Researcher: The surface this antibody Fv covers on Burkholderiales cell division protein ZapA is mostly helical, with acidic side chains and arginines around a small glycine and alanine patch.

Target: MEQIDVRILDREYRLAVSPDQRERLLEAVSMVDGRMRALRDSGRVAGIDRIAVMAALQLANELLGAPAAGAGTTTTGDIIRRIRSIKEEIDAEIERQERLF

Starting binder: VH: DVQLQESGPSLVKPSQTLSLTCSVTGDSVTSDEWSWIRKFPGNRLEYMGYVDPDGSTNYNPSLKSRISITRDTSKNQYYLDLNSVTTEDTATYYCANLRKGYWGQGTLVTVSA VL: DIVLTQSPATLSVTPGNSVSLSCRASQSIYHYLHWYQQKSHESPRLLIKYNDILESGIPSRFRGRGRGTRFRLSINSVETEDFGMYFCQQDFNDNITFGGGTKLEIK

Structure prediction before any mutation:
């Protein structure tokens, strides 16, 4: 096991990783970092915690929307509607929290 | 809407300093990284440098000895100075925000005796 | 310097057909690869950032994929407005570089 420092949206994280998984971890870091940067630069989401949740949802949606071998029970349209619904619930919850303060 | 506009001379003599201005409207020169990019004859694009929100700069190492990027926050402008130019510096110069995808229309600068 | 090599240099296509443009990096740049379009007498237009994130306002017929050193830009059912130059650009490190471009032209 080795420890590496990675940077995601200008914050450092120290992660433990086996040498044979290091390249995959760096690829994952770049995917998450890119999504978070795109969300920040859009101006629609503020706060690193909200940006991280939205990036995770985008990646999960892509994973669920990928053509699965032999699995055709969930359509892309169904997944997009579910993601939109989850996004709307998150946006509403963030707005509720901001109103309390 | 955000607009970027380059201005400056279209002809510069060798050994002189090429000086260009980028005027930014719809956004602030202190809000993000603001870059200079040039396009040579033959369609090759080259990153030159940027200035960031705190006024620090990042330069292409190949230009570091001759380039200066500055800004005037009261005019919402940023500037390119390229010293000791040669005919190989003939290019179309763009100001840009690469992260948000904003580009000026570009200005052709010819370096000729 | 990280060299980005684009191929082919020119790609001729009939509108309605699909194309794929290649960008190869001289070292791994993970997902830090972006795609631009530049039409004649226009400024570059950002299409895709971080390999596969479509920029707002860009048609869904554009798709980026790849990782590491091999990247492709796909255009499904090319429209007449799509003809022009396409550049890849990396910002994995502070020395930002561009590819040499692929010209997409009408067949």
């Amino acid at each position: 096991m080795e420890q590496i420092d990675v940077r995601i949206l200008d914050r450092e994280y120290r992660l433990a990783v086996s040498p044979d998984q290091r390249e995959r971890l760096l690829e994952a870091v770049s995917m998450v970092d890119g999504r978070m940067r795109a969300l920040r630069d859009s101006g629609r989401v503020a706060g690193i915690d909200r940006i991280a949740v939205m990036a995770a949802l985008q990646l999960a949606n892509e994973l669920l929307g990928a053509p699965a071998a032999g699995a055709g029970t969930t359509t892309t349209g169904d997944i997009i509607r579910r993601i939109r619904s989850i996004k709307e619930e998150i946006d509403a919850e963030i707005e509720r929290q901001e109103r309390l303060f | 809407d955000v607009q970027l506009q380059e201005s400056g001379p279209s002809l510069v003599k060798p050994s002189q300093t090429l000086s260009l201005t980028c005027s930014v409207t719809g956004d602030s020169v202190t809000s993000d990284e603001w870059s200079w990019i040039r396009k040579f004859p033959g369609n090759r694009l080259e990153y030159m440098g940027y200035v960031d929100p705190d006024g620090s700069t990042n330069y292409n190492p190949s230009l570091k000895s001759r380039i200066s990027i500055t800004r005037d926050t009261s005019k919402n402008q940023y500037y390119l100075d390229l010293n000791s130019v040669t005919t190989e510096d003939t290019a179309t110069y763009y100001c840009a925000n690469l992260r948000k995808g904003y580009w000026g229309q570009g200005t052709l600068v010819t370096v000729s005796a | 310097d990280i060299v980005l090599t684009q191929s082919p240099a020119t790609l001729s296509v009939t509108p309605g057909n699909s194309v794929s443009l290649s960008c190869r990096a001289s070292q791994s740049i993970y997902h830090y690869l972006h795609w631009y379009q530049q039409k004649s007498h226009e400024s570059p237009r950002l299409l895709i950032k971080y390999n596969d994130i479509l920029e707002s306002g860009i048609p869904s017929r554009f798709r980026g994929r790849g990782r590491g050193t091999r990247f492709r830009l796909s255009i499904n059912s090319v429209e007449t407005e799509d003809f022009g130059m396409y550049f890849c650009q990396q910002d994995f490190n502070d020395n930002i570089t561009f590819g040499g471009g692929t010209k997409l032209e009408i067949k």

Modeller: All structures and binding outcomes here are computed, not measured. H: and L: mark the binder's heavy and light chains, each numbered sequentially, and unprefixed residues are the target's.

Researcher: My colleague thinks H:Arg99 to Asn with L:His31 to Asn weakens binding. Is that true?

Modeller: No, predicted binding is stronger, and this becomes the template, the running best that receives further mutations. H:Asn99 gives up a salt bridge to Asp41 but removes a positive charge near Arg37 and Arg40, which may relieve repulsion. L:Lys49 leaves Ala38 to pair with Asp41. L:Asn31 loses histidine's packing against Glu27 and Met31 and hydrogen-bonds to the Ser30 backbone. Neither mutation can be credited alone.

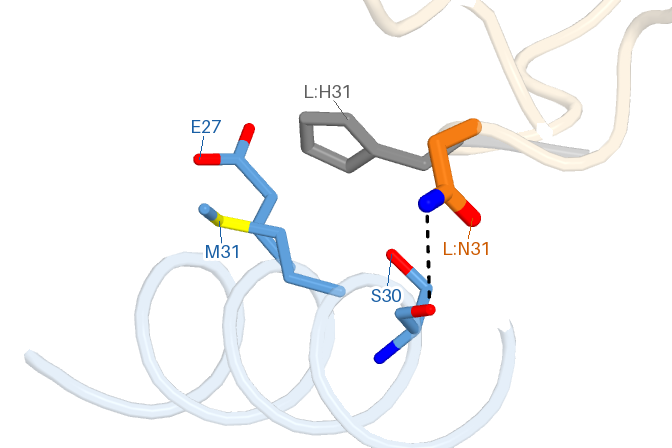
L:His31 to Asn beside Glu27, Ser30 and Met31, with the old side chain gray, the new one orange and target residues blue. Each close-up shows one of several predicted models, with close polar atoms joined by dashes; some don't hold up in repeat predictions, and the text doesn't count them.

Researcher: Should I worry that L:Tyr32 to Trp with L:Tyr50 to Arg might wreck binding?

Modeller: Yes, it is predicted to worsen greatly. L:Tyr32 hydrogen-bonds to Asp33, and L:Tyr50 lies against Gly34 and Arg37. The variant cannot be placed reliably, so its contacts are unknown, but tryptophan lacks the hydroxyl and arginine may repel Arg37.

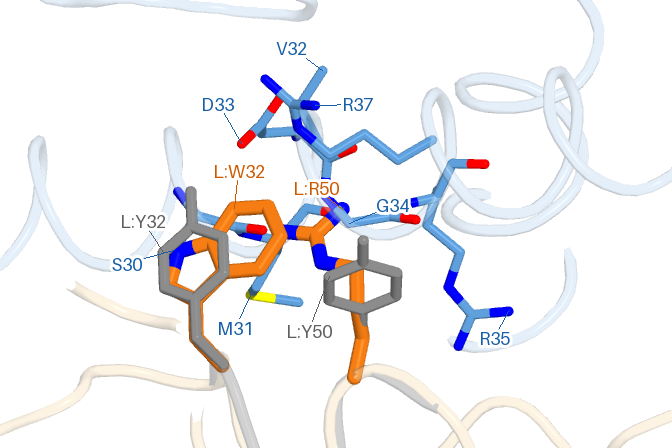
L:Tyr32 to Trp and L:Tyr50 to Arg, overlaid on the template pose near Asp33, Gly34 and Arg37.

Researcher: Can L:Asn31 to Ser with L:Asp52 to Gly be regarded as beneficial?

Modeller: No, the pair is modelled as highly detrimental, with no dependable structure. Glycine cannot keep the salt bridge from L:Asp52 to Arg35, and serine may not reach the Ser30 backbone.

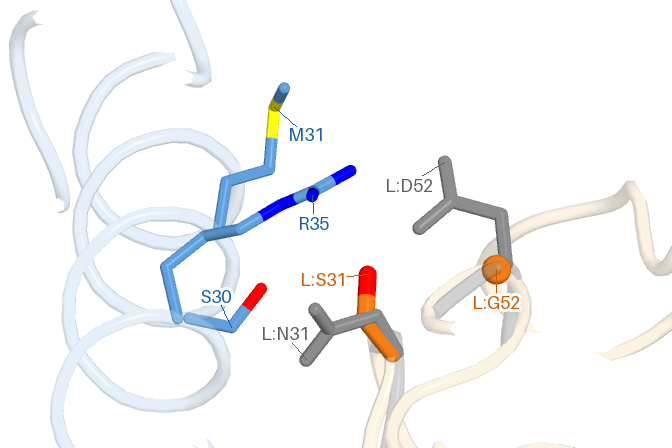
L:Asn31 to Ser and L:Asp52 to Gly, overlaid on the template pose near Ser30, Met31 and Arg35.

Researcher: If the binder carried H:Asn99 to Lys and L:Ile53 to Asp, would binding get stronger?

Modeller: No, it is expected to weaken sharply. L:Ile53 rests against Arg35 and Ala38, while H:Asn99 only grazes Asp41. The new arrangement is uncertain, but aspartate plausibly sacrifices nonpolar packing, and lysine returns positive charge near the target's arginines.

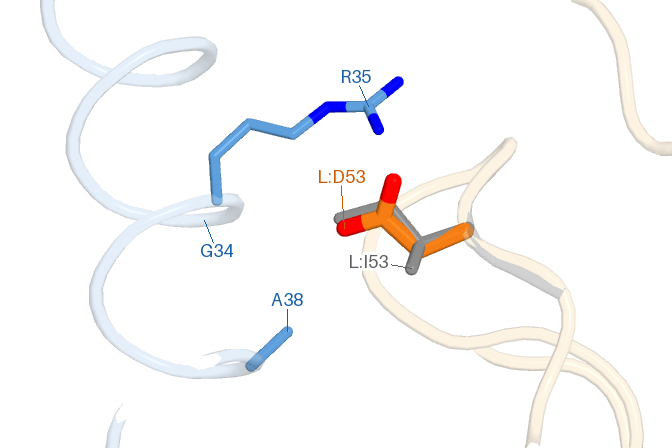
L:Ile53 to Asp, overlaid on the template pose near Gly34, Arg35 and Ala38.

Researcher: Does L:Lys49 to Tyr with L:Ile53 to Val make the binder stickier?

Modeller: No, far less sticky in the prediction, which settles on no clear complex. Tyrosine cannot form the lysine's salt bridge to Asp41, and the shorter valine may cover Arg35 and Ala38 less well.

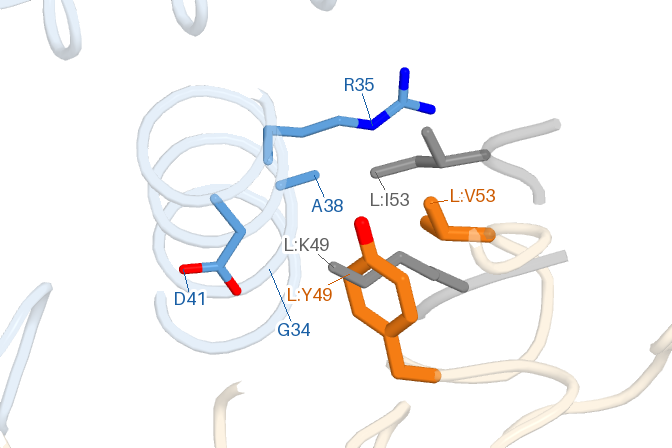
L:Lys49 to Tyr and L:Ile53 to Val near Arg35, Ala38 and Asp41.

Researcher: Does L:Tyr30 to Pro with L:Ile53 to Thr leave binding intact?

Modeller: No, computed binding is severely impaired, and the geometry is unresolved. L:Tyr30 hydrogen-bonds to Glu23 and lies along Leu26, Glu27 and Ser30. Proline probably cannot span that surface, while threonine brings a polar group toward Ala38.

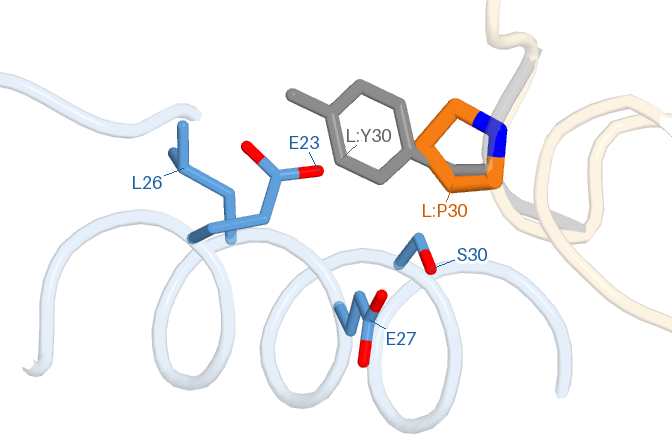
L:Tyr30 to Pro, overlaid on the template pose near Glu23, Leu26, Glu27 and Ser30.

Researcher: My colleague expects poorer binding from H:Lys100 to Glu with L:Ile53 to Asp. Do you agree?

Modeller: Yes, predicted binding is much poorer, without a trustworthy pose. H:Lys100 only brushes Asp41, but glutamate there could repel it, and aspartate again replaces the isoleucine covering Arg35 and Ala38.

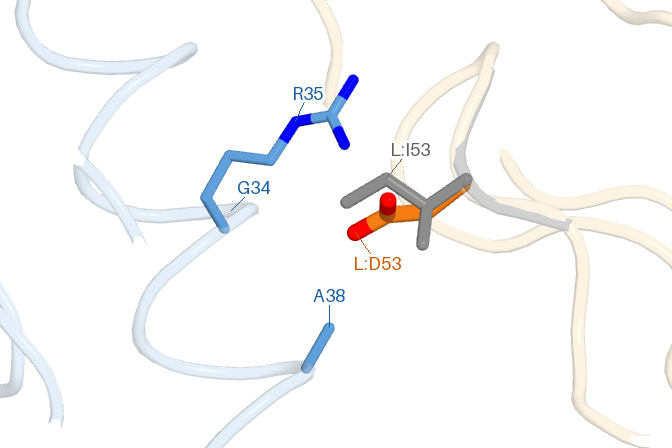
L:Ile53 to Asp, overlaid on the template pose beside Arg35 and Ala38.

Researcher: I'm worried about H:Asn99 to Tyr with L:Tyr32 to Leu. Should I be?

Modeller: Yes, binding is predicted to fall steeply, and no convincing complex emerges. Leucine cannot make the tyrosine's hydrogen bond to Asp33. H:Asn99 has little contact to lose, though a bulky ring there may fit poorly.

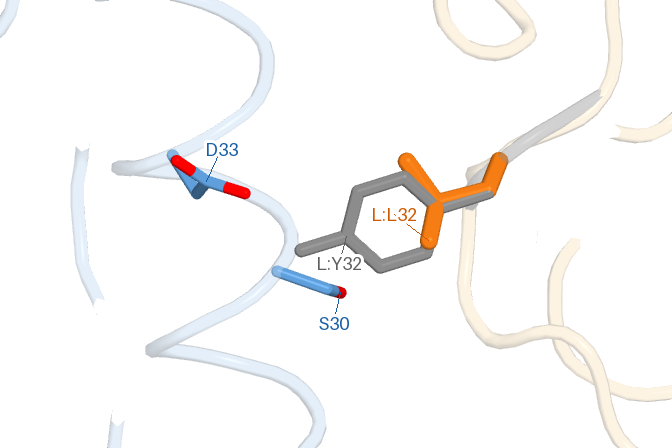
L:Tyr32 to Leu, overlaid on the template pose near Ser30 and Asp33.

Researcher: Is L:Asn31 to Gln with L:Asp52 to Gln good for engaging the target?

Modeller: No, it is computed to be very harmful. The template's short side chains meet the Ser30 backbone and Arg35. Lengthening both may spoil that spacing, though there is no reliable structure to confirm it.

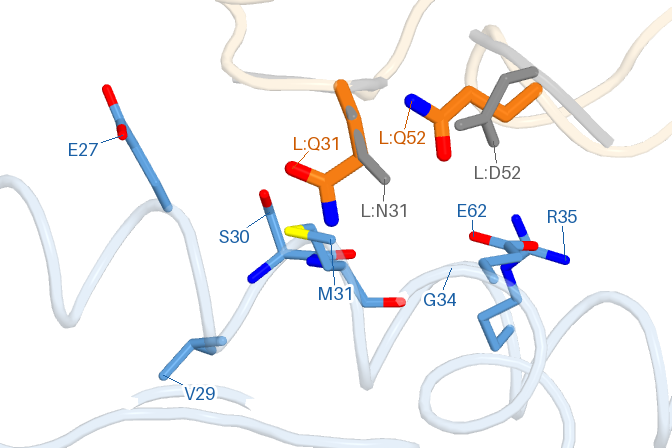
L:Asn31 to Gln and L:Asp52 to Gln, overlaid on the template pose near Ser30, Arg35 and Glu62.

Researcher: Would L:Tyr50 to Glu with L:Ile53 to Phe strengthen binding?

Modeller: No, modelled binding weakens drastically, leaving the placement in doubt. These positions cover Gly34, Arg35, Arg37 and Ala38. Glutamate removes a flat ring that probably suits the exposed glycine, and phenylalanine may crowd the helix.

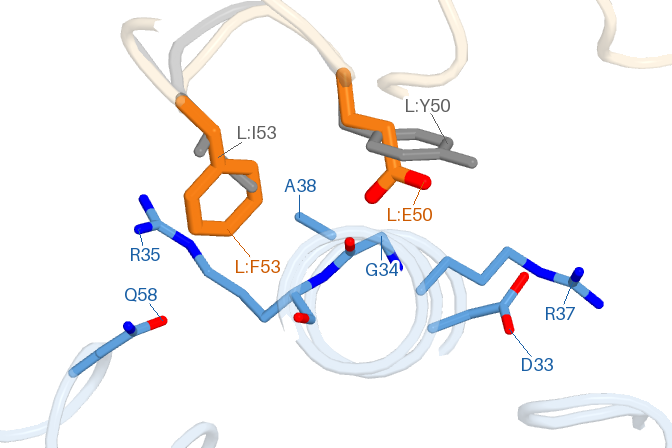
L:Tyr50 to Glu and L:Ile53 to Phe, overlaid on the template pose near Gly34, Arg35, Arg37 and Ala38.

Researcher: Is the binder stickier with L:Tyr30 to Asp and L:Ile53 to Phe?

Modeller: No, it is predicted to be much less sticky, with no settled pose. Aspartate replaces a ring lying against Glu23 and Glu27 with a charge they likely repel. Phenylalanine may again be too large beside Ala38.

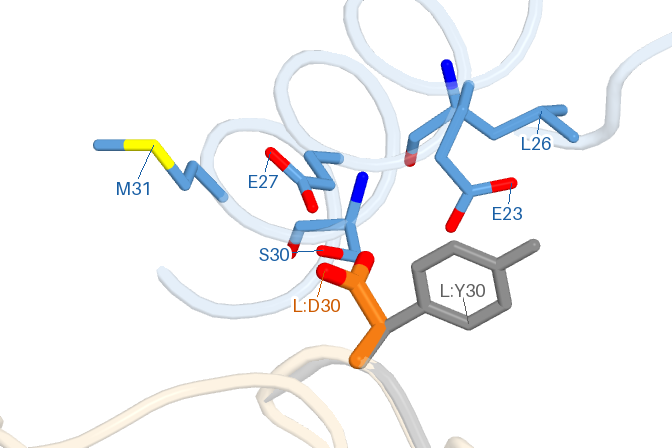
L:Tyr30 to Asp, overlaid on the template pose near Glu23, Leu26 and Glu27.

Researcher: Does binding survive L:Ser28 to Arg with L:Asp91 to Glu?

Modeller: Yes, and it is predicted to improve, so both mutations join the template. Serine scarcely reaches Glu23, whereas the long, positive arginine forms salt bridges with Glu23 and Glu27. Neither L:Asp91 nor L:Glu91 holds a consistent target contact here. The bridges are a plausible explanation, but this round does not separate the mutations.

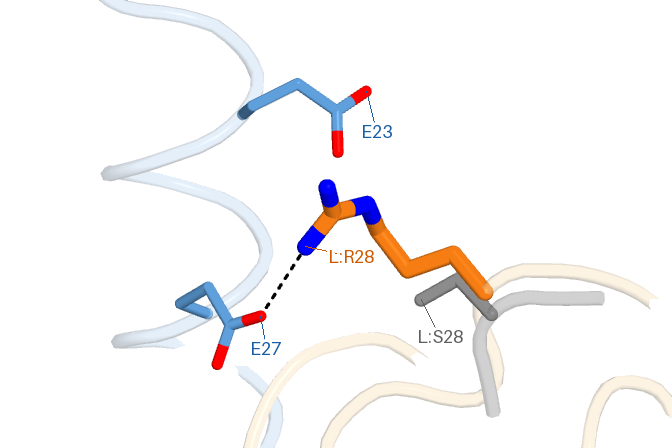
L:Ser28 to Arg beside Glu23 and Glu27.

Researcher: My colleague suspects L:Tyr30 to Leu with L:Asp52 to Leu binds more poorly than this template. What is your opinion?

Modeller: The prediction sides with your colleague. L:Leu30 still touches Leu26, Glu27 and Ser30 but loses the hydrogen bond and packing with Glu23. L:Leu52 trades the Arg35 salt bridge for glancing contact with Met31 and Arg35. L:Asn31 also loses its bond to the Ser30 backbone.

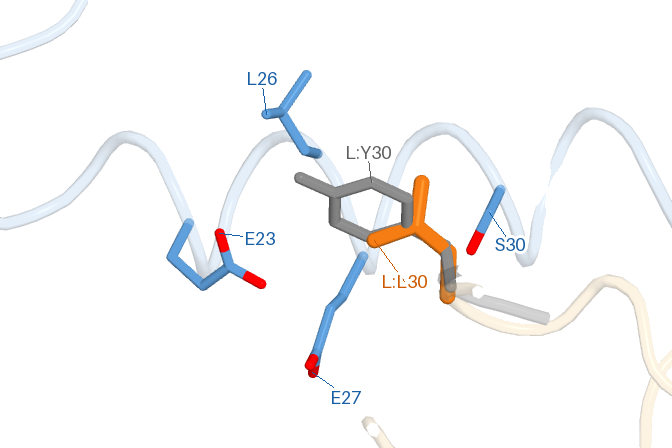
L:Tyr30 to Leu beside Glu23, Leu26, Glu27 and Ser30.

Researcher: Should I fear for binding with H:Asn99 to Ser and L:Tyr50 to Phe?

Modeller: No, predicted binding is about the same, and the template stays. L:Phe50 keeps the contacts with Gly34 and Arg37, suggesting the hydroxyl is dispensable, and H:Ser99 remains marginal, like the asparagine. L:Glu91 gains a salt bridge to Arg37, while L:Tyr30 loses packing against Ser30, and L:Tyr32 against Asp33.

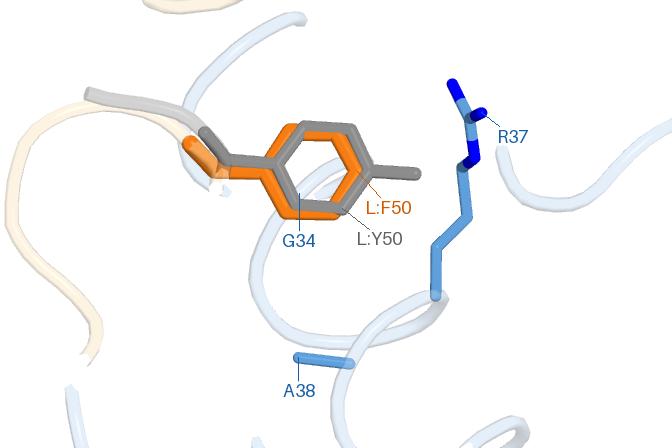
L:Tyr50 to Phe beside Gly34, Arg37 and Ala38.

Researcher: Can L:Tyr50 to Glu with L:Asp52 to Glu count as beneficial?

Modeller: No, it is modelled as strongly detrimental, with no credible bound arrangement. Although the template residues contact Arg37 and Arg35, opposite charge apparently does not suffice. Losing the ring over Gly34, lengthening the acid beside Arg35, or both may be responsible.

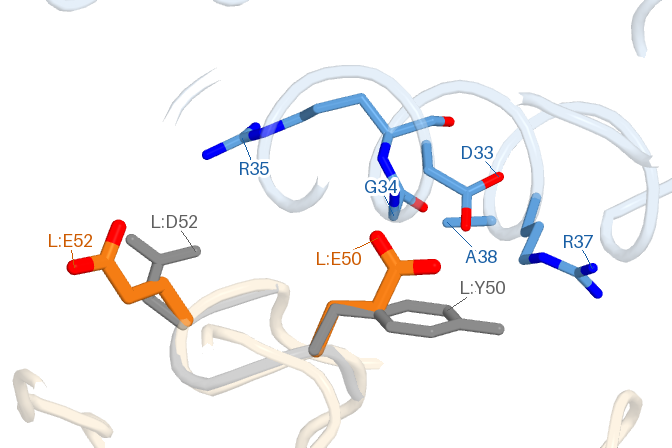
L:Tyr50 to Glu and L:Asp52 to Glu, overlaid on the template pose near Gly34, Arg35 and Arg37.

Researcher: With L:Tyr50 to Phe and L:Asp52 to Asn, would binding get stronger?

Modeller: Yes, it is expected to, and both mutations are kept. L:Phe50 adds Ala38 to its contacts with Gly34 and Arg37. L:Asn52 swaps the Arg35 salt bridge for a hydrogen bond and removes a negative charge near Glu62, possibly easing repulsion. Arg37 gains a hydrogen bond from H:Asn99 and a salt bridge from L:Glu91, while L:Asn31 gains Met31 packing and loses its bond to the Ser30 backbone. Phenylalanine's earlier neutral round points toward L:Asn52, but its partner mutation differs, so the credit is uncertain.

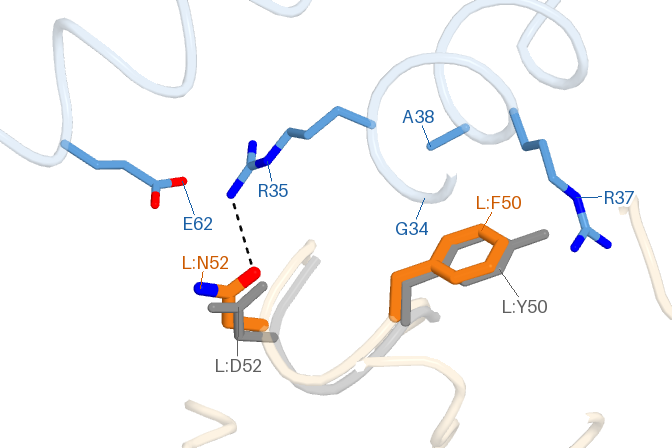
L:Tyr50 to Phe and L:Asp52 to Asn beside Gly34, Arg35, Arg37, Ala38 and Glu62.

Researcher: Which design comes out best overall?

Modeller: This one, carrying H:Asn99, L:Arg28, L:Asn31, L:Phe50, L:Asn52 and L:Glu91. Its interface is confidently modelled, and its predicted binding is far better than the starting design's.

Final binder: VH: DVQLQESGPSLVKPSQTLSLTCSVTGDSVTSDEWSWIRKFPGNRLEYMGYVDPDGSTNYNPSLKSRISITRDTSKNQYYLDLNSVTTEDTATYYCANLNKGYWGQGTLVTVSA VL: DIVLTQSPATLSVTPGNSVSLSCRASQRIYNYLHWYQQKSHESPRLLIKFNNILESGIPSRFRGRGRGTRFRLSINSVETEDFGMYFCQQEFNDNITFGGGTKLEIK

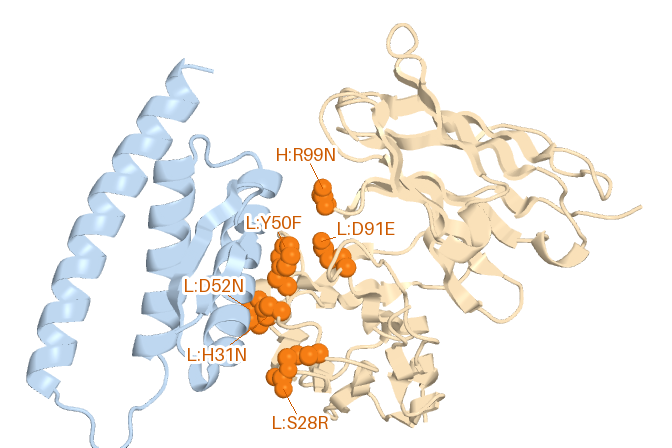
The final complex, with the target pale blue, the binder pale orange and side chains that differ from the start as orange spheres.

Researcher: So what does this target want from a binder?

Modeller: The predictions favor a light-chain interface with nonpolar cover over Gly34 and Ala38: a ring at L:50 and isoleucine at L:53. Tyrosines at L:30 and L:32 combine packing with hydrogen bonds to Glu23 and Asp33, and a compact asparagine at L:31 meets Ser30 and Met31. Around them, opposite charges pair up: L:Arg28 with Glu23, L:Lys49 with Asp41, and L:Glu91 with Arg37. Where target charges are mixed, beside L:52 and H:99, neutral polar side chains appear preferable.

The predictions argue against replacing L:Ile53 or those two tyrosines, putting charge at L:50, or lengthening L:31 and L:52. Because every mutation comes paired with another, these preferences for single positions remain inferences.